# Single and paired changes in a nanobody designed against BolA

The target is the bacterial DNA-binding transcriptional regulator BolA.

Target sequence: MMNDVQAELEARLIAALSPTELSVMDESHLHAGHVGARGGARHFAVRIVSLKFNGLTRMAQHRLVYAAMADLMPHPIHALRIESIATLV

Starting nanobody, numbered sequentially along the chain: QVQLVESGGGVVQPGRSLRLSCAASGFTFSSSYVGWYRQAPGKQRELVASIGSGGNYINYADSVKGRFTISRDNSKNTMYLQMNSLKPEDTAVYYCATWYKESGTSFRRPHWGQGTQVTVSS

Predicted starting complex, target first:
């Protein structure tokens, strides 16, 4: 099993959103035994601060996050927990 | 102390090429995400190209695809940008940047070089 799913997620978010702060935490162990965890599917928590979120609703901010990594869902990534934060220039 | 030092900028005519280098120190370069950004006068800084730690996850701005190539040499702690077929709209200060994960944290924050000027004019 390759350990680079988190690395790919981070690279995609950095490229798409140029964050001033990025935290990606693997939370897959908190969901062990759920149907969505079968087959080694991964769960991540993302905290991301970006100027690209400025002026957007929370829903629109989350759409930008998903757009950067949509082809990684539902496999290898089953779910994201997103904390998106706009920042001042 | 994280340091990023750009070099290779200059003044060139349209259609010509330049190669930028970014020398890195003070962090583990081989595990970092790095990229080139540019800022023209009166405009916001924009991504030009980025590359992941293993030389994978390469992205380009649409305006430079097919003309610019990003690469890295982890043995020399250096990132490069080959800029071919330069146009006047490529005129900007070019910055290298890194997102590395600081020891003892779960966060990555960008660190920027001081920039190198690229001017494309006839």
């Amino acid at each position: 099993m390759m350990n680079d799913v988190q690395a790919e997620l981070e690279a995609r978010l950095i490229a798409a959103l140029s964050p001033t702060e990025l935290s990606v935490m693997d939370e897959s162990h908190l969901h062990a035994g759920h149907v969505g965890a079968r087959g080694g599917a991964r769960h991540f928590a993302v905290r991301i601060v970006s100027l690209k979120f400025n002026g957007l609703t929370r829903m629109a901010q989350h759409r930008l996050v998903y757009a950067a990594m949509a082809d990684l869902m539902p496999h290898p990534i089953h779910a994201l927990r997103i904390e998106s934060i706009a920042t001042l220039v | 102390q994280v340091q990023l030092v750009e070099s290779g900028g200059g003044v060139v005519q349209p259609g010509r090429s330049l190669r930028l280098s970014c020398a890195a120190s003070g962090f583990t370069f081989s595990s970092s995400y790095v990229g080139w950004y540019r800022q023209a006068p009166g405009k916001q800084r924009e991504l030009v190209a980025s590359i992941g730690s293993g030389g994978n996850y390469i992205n380009y701005a649409d305006s430079v695809k097919g003309r610019f190539t990003i690469s890295r040499d982890n043995s020399k702690n250096t990132m490069y940008l080959q800029m071919n077929s330069l146009k006047p709209e490529d005129t900007a200060v070019y910055y290298c940047a890194t997102w590395y994960k600081e020891s003892g944290t779960s966060f990555r924050r960008p660190h920027w070089g001081q920039g190198t000027q690229v001017t494309v004019s006839s």

All structures and binding outcomes here are computed predictions, not measurements.

## 1. S106P

Binder Ser106, in CDR3, hydrogen-bonds to target Ser23 through both backbone and side chain, and rests against target Met25. With S106P, the predicted association with BolA improves, and the variant becomes the working design.

Pro106 keeps only the backbone bond, and binder Tyr37 loses its hydrogen bond to target Ser18. The contacts do not explain the gain, though proline may stiffen the loop in a shape suited to binding.

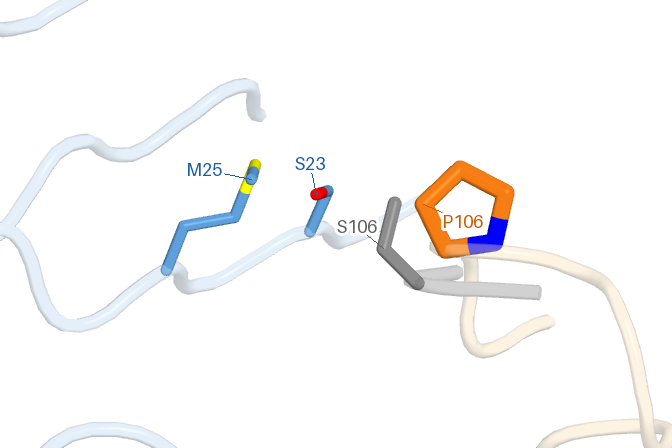
S106P beside target Ser23 and Met25, with the old side chain gray, the new one orange and target residues blue. These views use one predicted model apiece and draw its polar contacts as dashes; the text counts only contacts that most of the models share.

## 2. Y33F

Binder Tyr33, in CDR1, lies against Ala7, Glu10, Ala11 and Ile14 of the target helix, hydrogen-bonding to Glu10 and the Ala7 backbone. Y33F is expected to weaken the complex and is set aside.

Phe33 touches only Ala11 and Ile14, while binder Tyr57 gains a hydrogen bond to the backbone of target Asp4. In this version of the binder, the hydroxyl probably helps seat the ring along the helix.

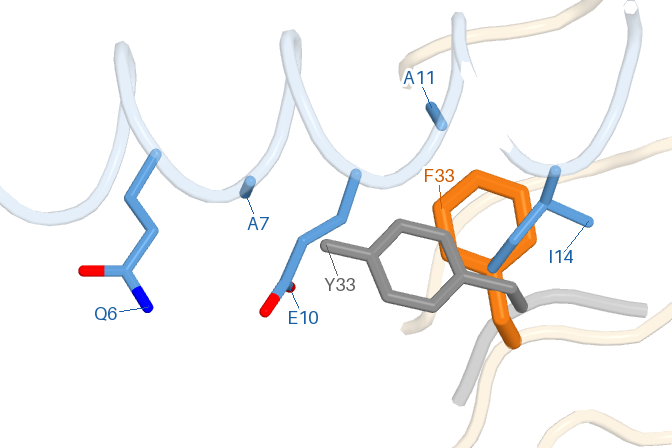
Y33F with target Gln6, Ala7, Glu10, Ala11 and Ile14.

## 3. W99S

Binder Trp99, in CDR3, covers target Ile14, Ser18 and Pro19 and hydrogen-bonds to the Pro19 backbone. The computed verdict on W99S is that it strongly destabilizes binding, so Trp99 stays.

The variant cannot be placed reliably on the target. Serine is probably too small to replace an indole that offers both a broad nonpolar face and a hydrogen-bond donor where the target helix gives way to a loop.

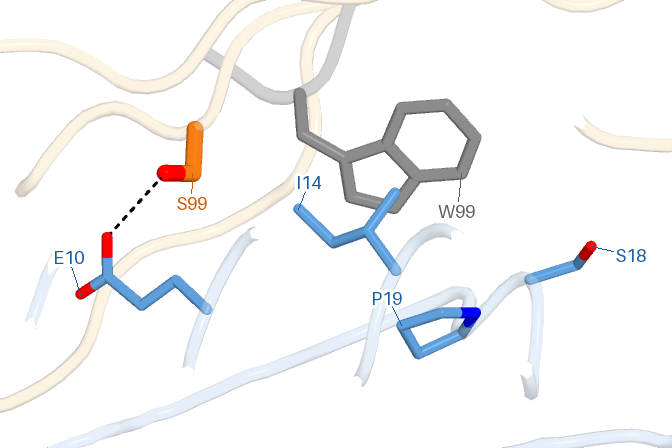
W99S with target Glu10, Ile14, Ser18 and Pro19.

## 4. R108N

Binder Arg108, in CDR3, leans on target Glu10, forms a salt bridge with it, and pairs backbone to backbone with target Leu22. Against BolA, the R108N variant is predicted to perform far worse than the working design and is dropped.

No dependable bound structure emerges. Arginine appears to tie the target's helix and strand to the same binder loop, and the short, neutral asparagine probably cannot reach Glu10.

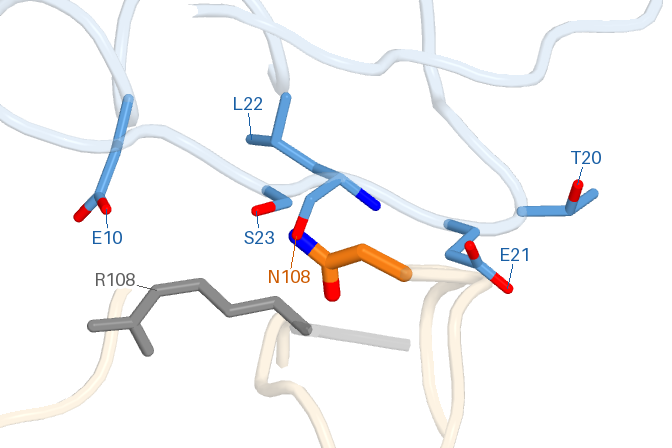
R108N laid onto the earlier design's pose, with target Glu10, Thr20, Glu21, Leu22 and Ser23.

## 5. R108S

This round substitutes serine for the same binder Arg108, the partner of target Glu10 and Leu22. Following R108S, the modelled complex is much less stable, and arginine is retained.

The binding geometry is again uncertain. Serine could in principle make the backbone bond to Leu22, so the loss more likely reflects the missing length and charge of the side chain.

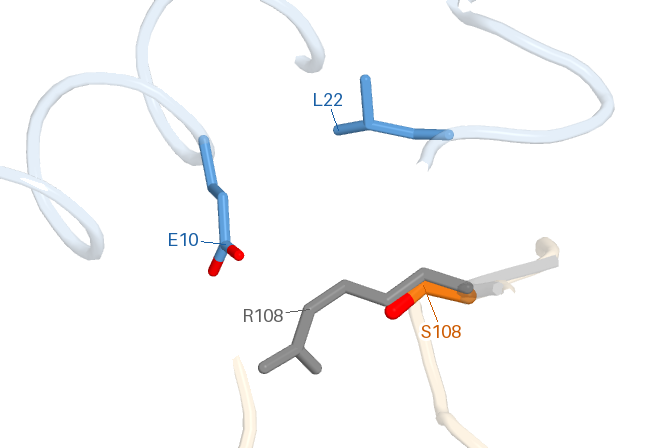
R108S with target Glu10 and Leu22.

## 6. N59W

Binder Asn59, in CDR2, sits against Ala15 of the target helix. Predicted affinity falls sharply with N59W, and the change is discarded.

There is no trustworthy structure from which to read new contacts. Binder Leu47 also meets Ala15, so a plausible reason is that this spot has too little room for tryptophan.

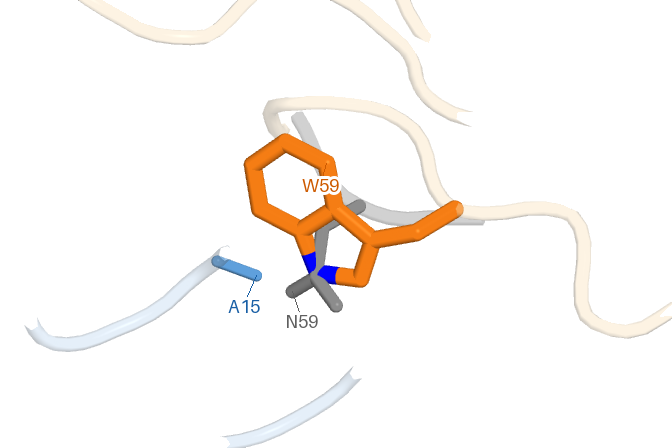
N59W beside target Ala15.

## 7. Y33V and R108Q

Binder Tyr33 spans the target helix from Ala7 to Ile14, and binder Arg108 engages target Leu22; both make polar contacts with target Glu10. With Y33V and R108Q together, the predicted association seems to hold. The working design stays as it is.

Val33 touches Ala11 and Ile14, while Gln108 hydrogen-bonds to Glu10 and keeps the Leu22 backbone pairing. Binder Tyr37 gains packing and a hydrogen bond with target Ser18, and binder Tyr57 bonds to the target Asp4 backbone. Glutamine seems long enough to reach Glu10, and the added contacts may offset those lost, but neither change is isolated.

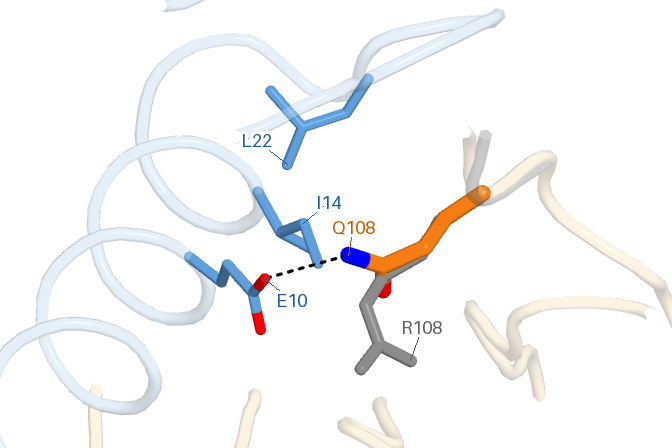
R108Q with target Glu10, Ile14 and Leu22.

## 8. R109K

Binder Arg109, in CDR3, lies along Glu21 of the target strand and forms a salt bridge with it. R109K is expected to weaken the complex and is not carried forward.

Lys109 still touches Glu21, but the salt bridge is gone. Positive charge alone seems insufficient, perhaps because arginine's longer reach and flat guanidinium group are needed to meet the carboxylate.

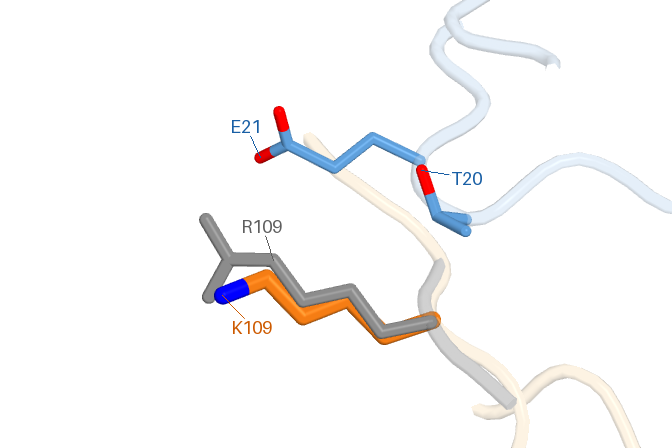
R109K with target Thr20 and Glu21.

## 9. P110I

Binder Pro110, in CDR3, rests on Thr20 at the start of the target strand. P110I is computed to stabilize binding and joins S106P in the working design.

Ile110 keeps the packing and adds a backbone-to-backbone hydrogen bond with Thr20. Proline has no amide hydrogen and restricts the backbone, so replacing it probably lets CDR3 pair further along the strand. Elsewhere, binder Tyr37 packs and bonds with target Ser18, and binder Tyr57 bonds to the target Asp4 backbone. Binder Trp99 loses its packing against target Ser18 and Pro19, as does binder Phe107 against target Glu21.

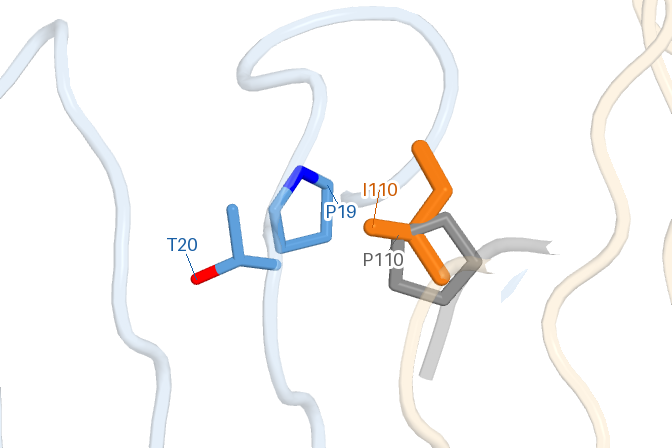
P110I with target Pro19 and Thr20.

## 10. S50K and R108Q

Binder Ser50, in CDR2, only grazes target Ile14 and Ala15, while binder Arg108 holds target Glu10 and Leu22. The variant with S50K and R108Q is predicted to perform far worse than the working design, and neither change is kept.

Its position on the target is unresolved. Because Gln108 is tolerated alongside Val33 in round 7, suspicion falls on a long, charged lysine crowding a nonpolar patch, although S50K is not tested alone.

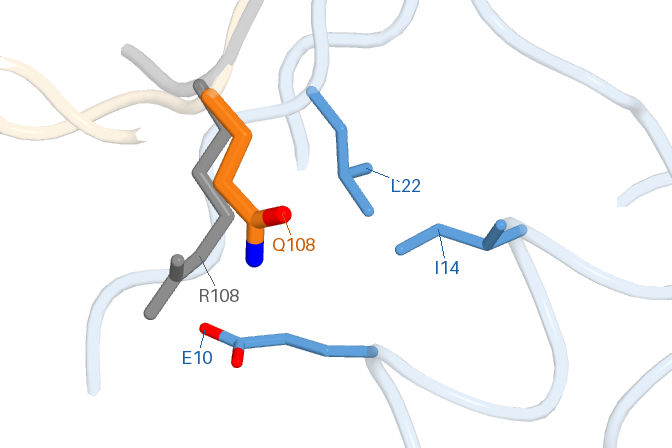
R108Q near target Glu10, Ile14 and Leu22.

## 11. Y57Q

Binder Tyr57, in CDR2, covers target Ala7, Glu8 and Ala11 and hydrogen-bonds to the target Asp4 backbone. Following Y57Q, the modelled complex is about equally stable, and Tyr57 remains.

Gln57 touches Glu8 and Ala11 and hydrogen-bonds to Glu8, while binder Phe107 regains contact with target Glu21. One polar contact appears to substitute for another, suggesting that this end of the helix does not require an aromatic partner.

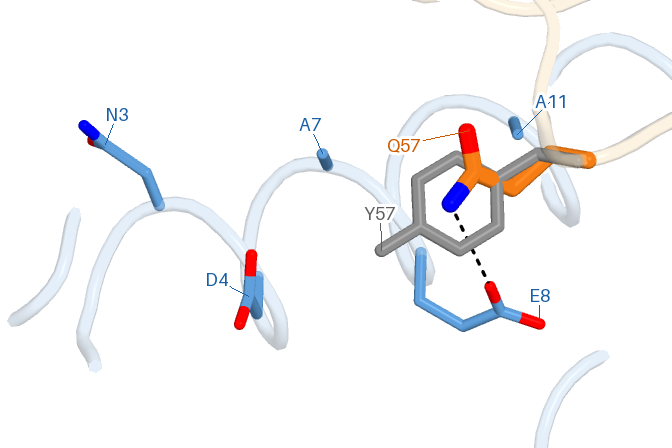
Y57Q with target Asn3, Asp4, Ala7, Glu8 and Ala11.

## 12. Y33W

Binder Tyr33 now packs against target Glu10, Ala11 and Ile14, with hydrogen bonds to Glu10 and the target Ala7 backbone. Predicted affinity worsens greatly with Y33W, which is set aside.

Trp33 contacts only Ala11 and Ile14 and makes neither bond. Binder Tyr37 loses its bond to target Ser18, though binder Arg108 gains packing on Glu10. The larger ring probably fits poorly against the helix and shifts its neighbours.

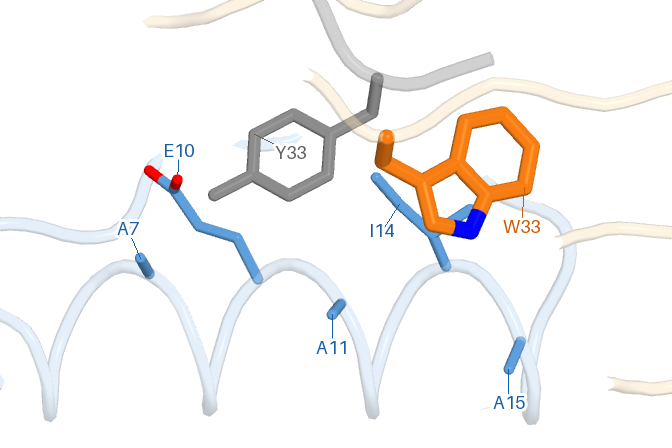
Y33W with target Ala7, Glu10, Ala11, Ile14 and Ala15.

## 13. Y33F and F107I

Binder Tyr33 bonds to target Ala7 and Glu10 as it lies along the helix, and binder Phe107, in CDR3, rests on target Ser23. With Y33F and F107I, the predicted association improves, and both enter the working design.

Phe33 makes no hydrogen bonds but covers target Ala7, Glu10, Ala11 and Ile14, a wider footprint than in round 2. Ile107 merely brushes target Glu21, Leu22 and Ser23. Y33F alone is unfavorable in that earlier round, so Ile107, the intervening P110I or both may let the ring settle differently. The gain cannot be assigned to either change alone.

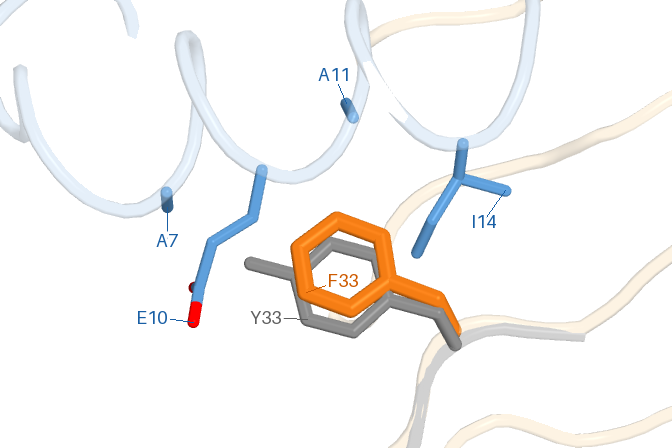
Y33F with target Ala7, Glu10, Ala11 and Ile14.

## 14. N56G

Binder Asn56, in CDR2, has no persistent contact with the target. N56G is expected to leave the complex essentially unchanged and is not adopted.

Gly56 likewise makes no lasting contact, so the side chain here probably contributes little to the interface.

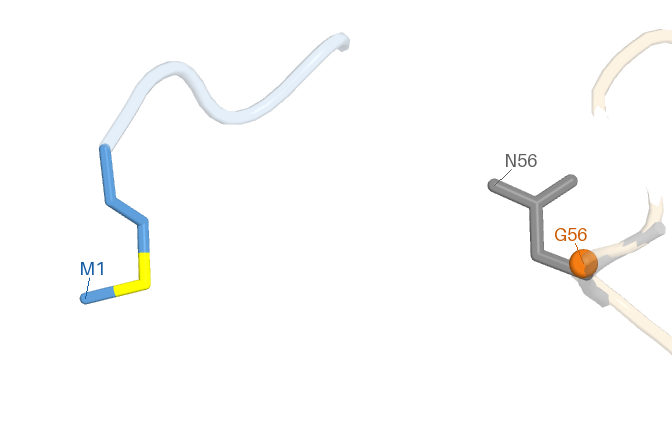
N56G with target Met1.

## 15. S103P and P106N

In the binder's CDR3, Ser103 has no regular target partner, and Pro106 by now rests on target Met25. The computed verdict on S103P with P106N is destabilizing, and the pair is dropped.

Pro103 gains no stable contact and Asn106 still meets Met25, but binder Tyr37 loses both its packing and its hydrogen bond with target Ser18. Relocating the proline may reshape the loop and tilt the binder, though the two effects cannot be separated.

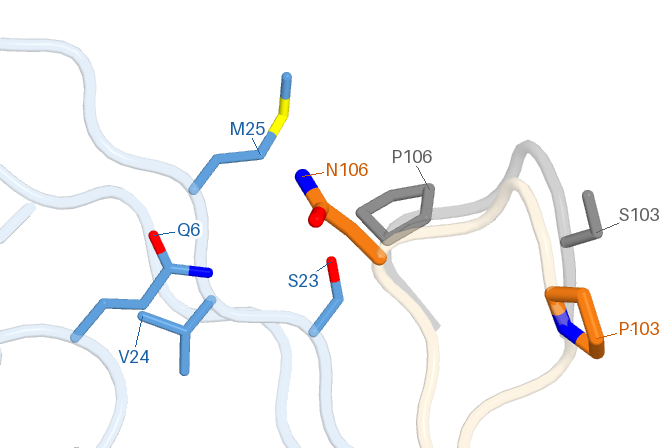
P106N and S103P with target Gln6, Ser23, Val24 and Met25.

## 16. R108M

Binder Arg108 still makes its salt bridge with target Glu10 and its backbone bond with target Leu22. The R108M variant is predicted to perform worse than the working design, so arginine stays.

Met108 keeps the backbone bond and lies against Glu10 without pairing with its charge. The penalty is smaller than those for asparagine and serine in an earlier background, suggesting that length supplies part of arginine's value and polar interaction adds to it.

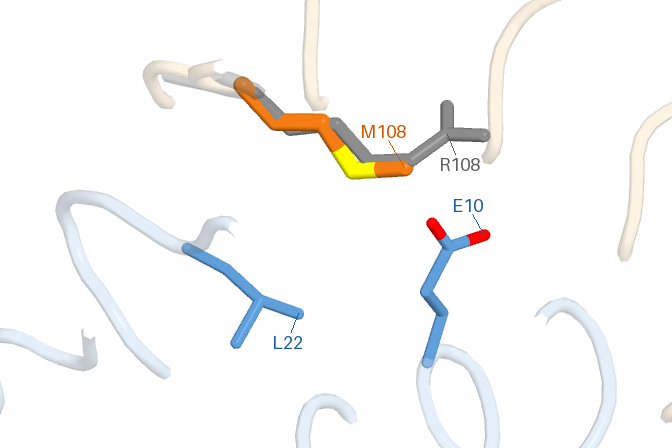
R108M with target Glu10 and Leu22.

## 17. S53P

Binder Ser53, in CDR2, makes no consistent contact with BolA. Predicted affinity is roughly maintained with S53P, and the working design is unchanged.

Pro53 also stays clear of the target, and the loop seems to accept the added rigidity without benefit.

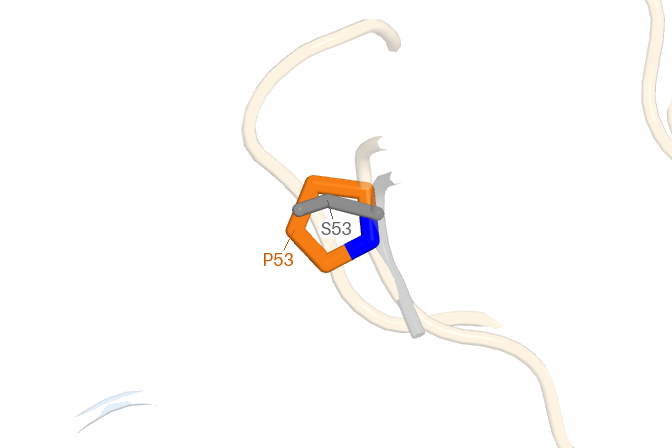
S53P, with no target residue close enough to be drawn.

## The final design and what the predictions favor

The best design is that of round 13, carrying Y33F, S106P, F107I and P110I. It is predicted to bind far better than the starting nanobody, and its interface is modelled with confidence.

Final sequence: QVQLVESGGGVVQPGRSLRLSCAASGFTFSSSFVGWYRQAPGKQRELVASIGSGGNYINYADSVKGRFTISRDNSKNTMYLQMNSLKPEDTAVYYCATWYKESGTPIRRIHWGQGTQVTVSS

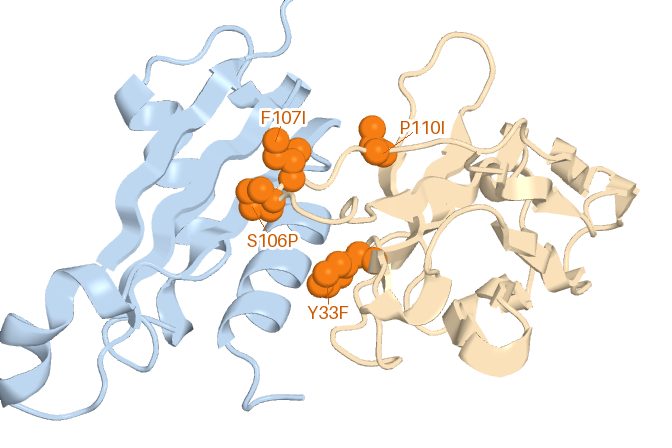
The final complex, with the target pale blue, the binder pale orange and side chains that differ from the start as orange spheres.

The predictions favor a binder that covers the BolA helix while pairing with the adjacent strand. On the strand, binder positions 108 and 110 make backbone bonds to target Leu22 and Thr20, with isoleucine preferred over proline at 110. Proline is instead favored at 106. Arginines at 108 and 109 suit target Glu10 and Glu21. Short side chains at 108 are very costly, while methionine there and lysine at 109 carry smaller penalties. Glutamine at 108 holds level only in its pairing with Val33.

On the helix and following loop, the predictions favor binder Trp99 at target Ile14 and Pro19, and a single aromatic ring at binder position 33, where the choice of tyrosine or phenylalanine seems to depend on CDR3. Binder Tyr37 and Leu47 add framework contacts, and position 57 accepts tyrosine or glutamine. Changes to avoid are shrinking Trp99 to serine and adding bulk against the helix, namely tryptophan at 33 or 59 and possibly lysine at 50.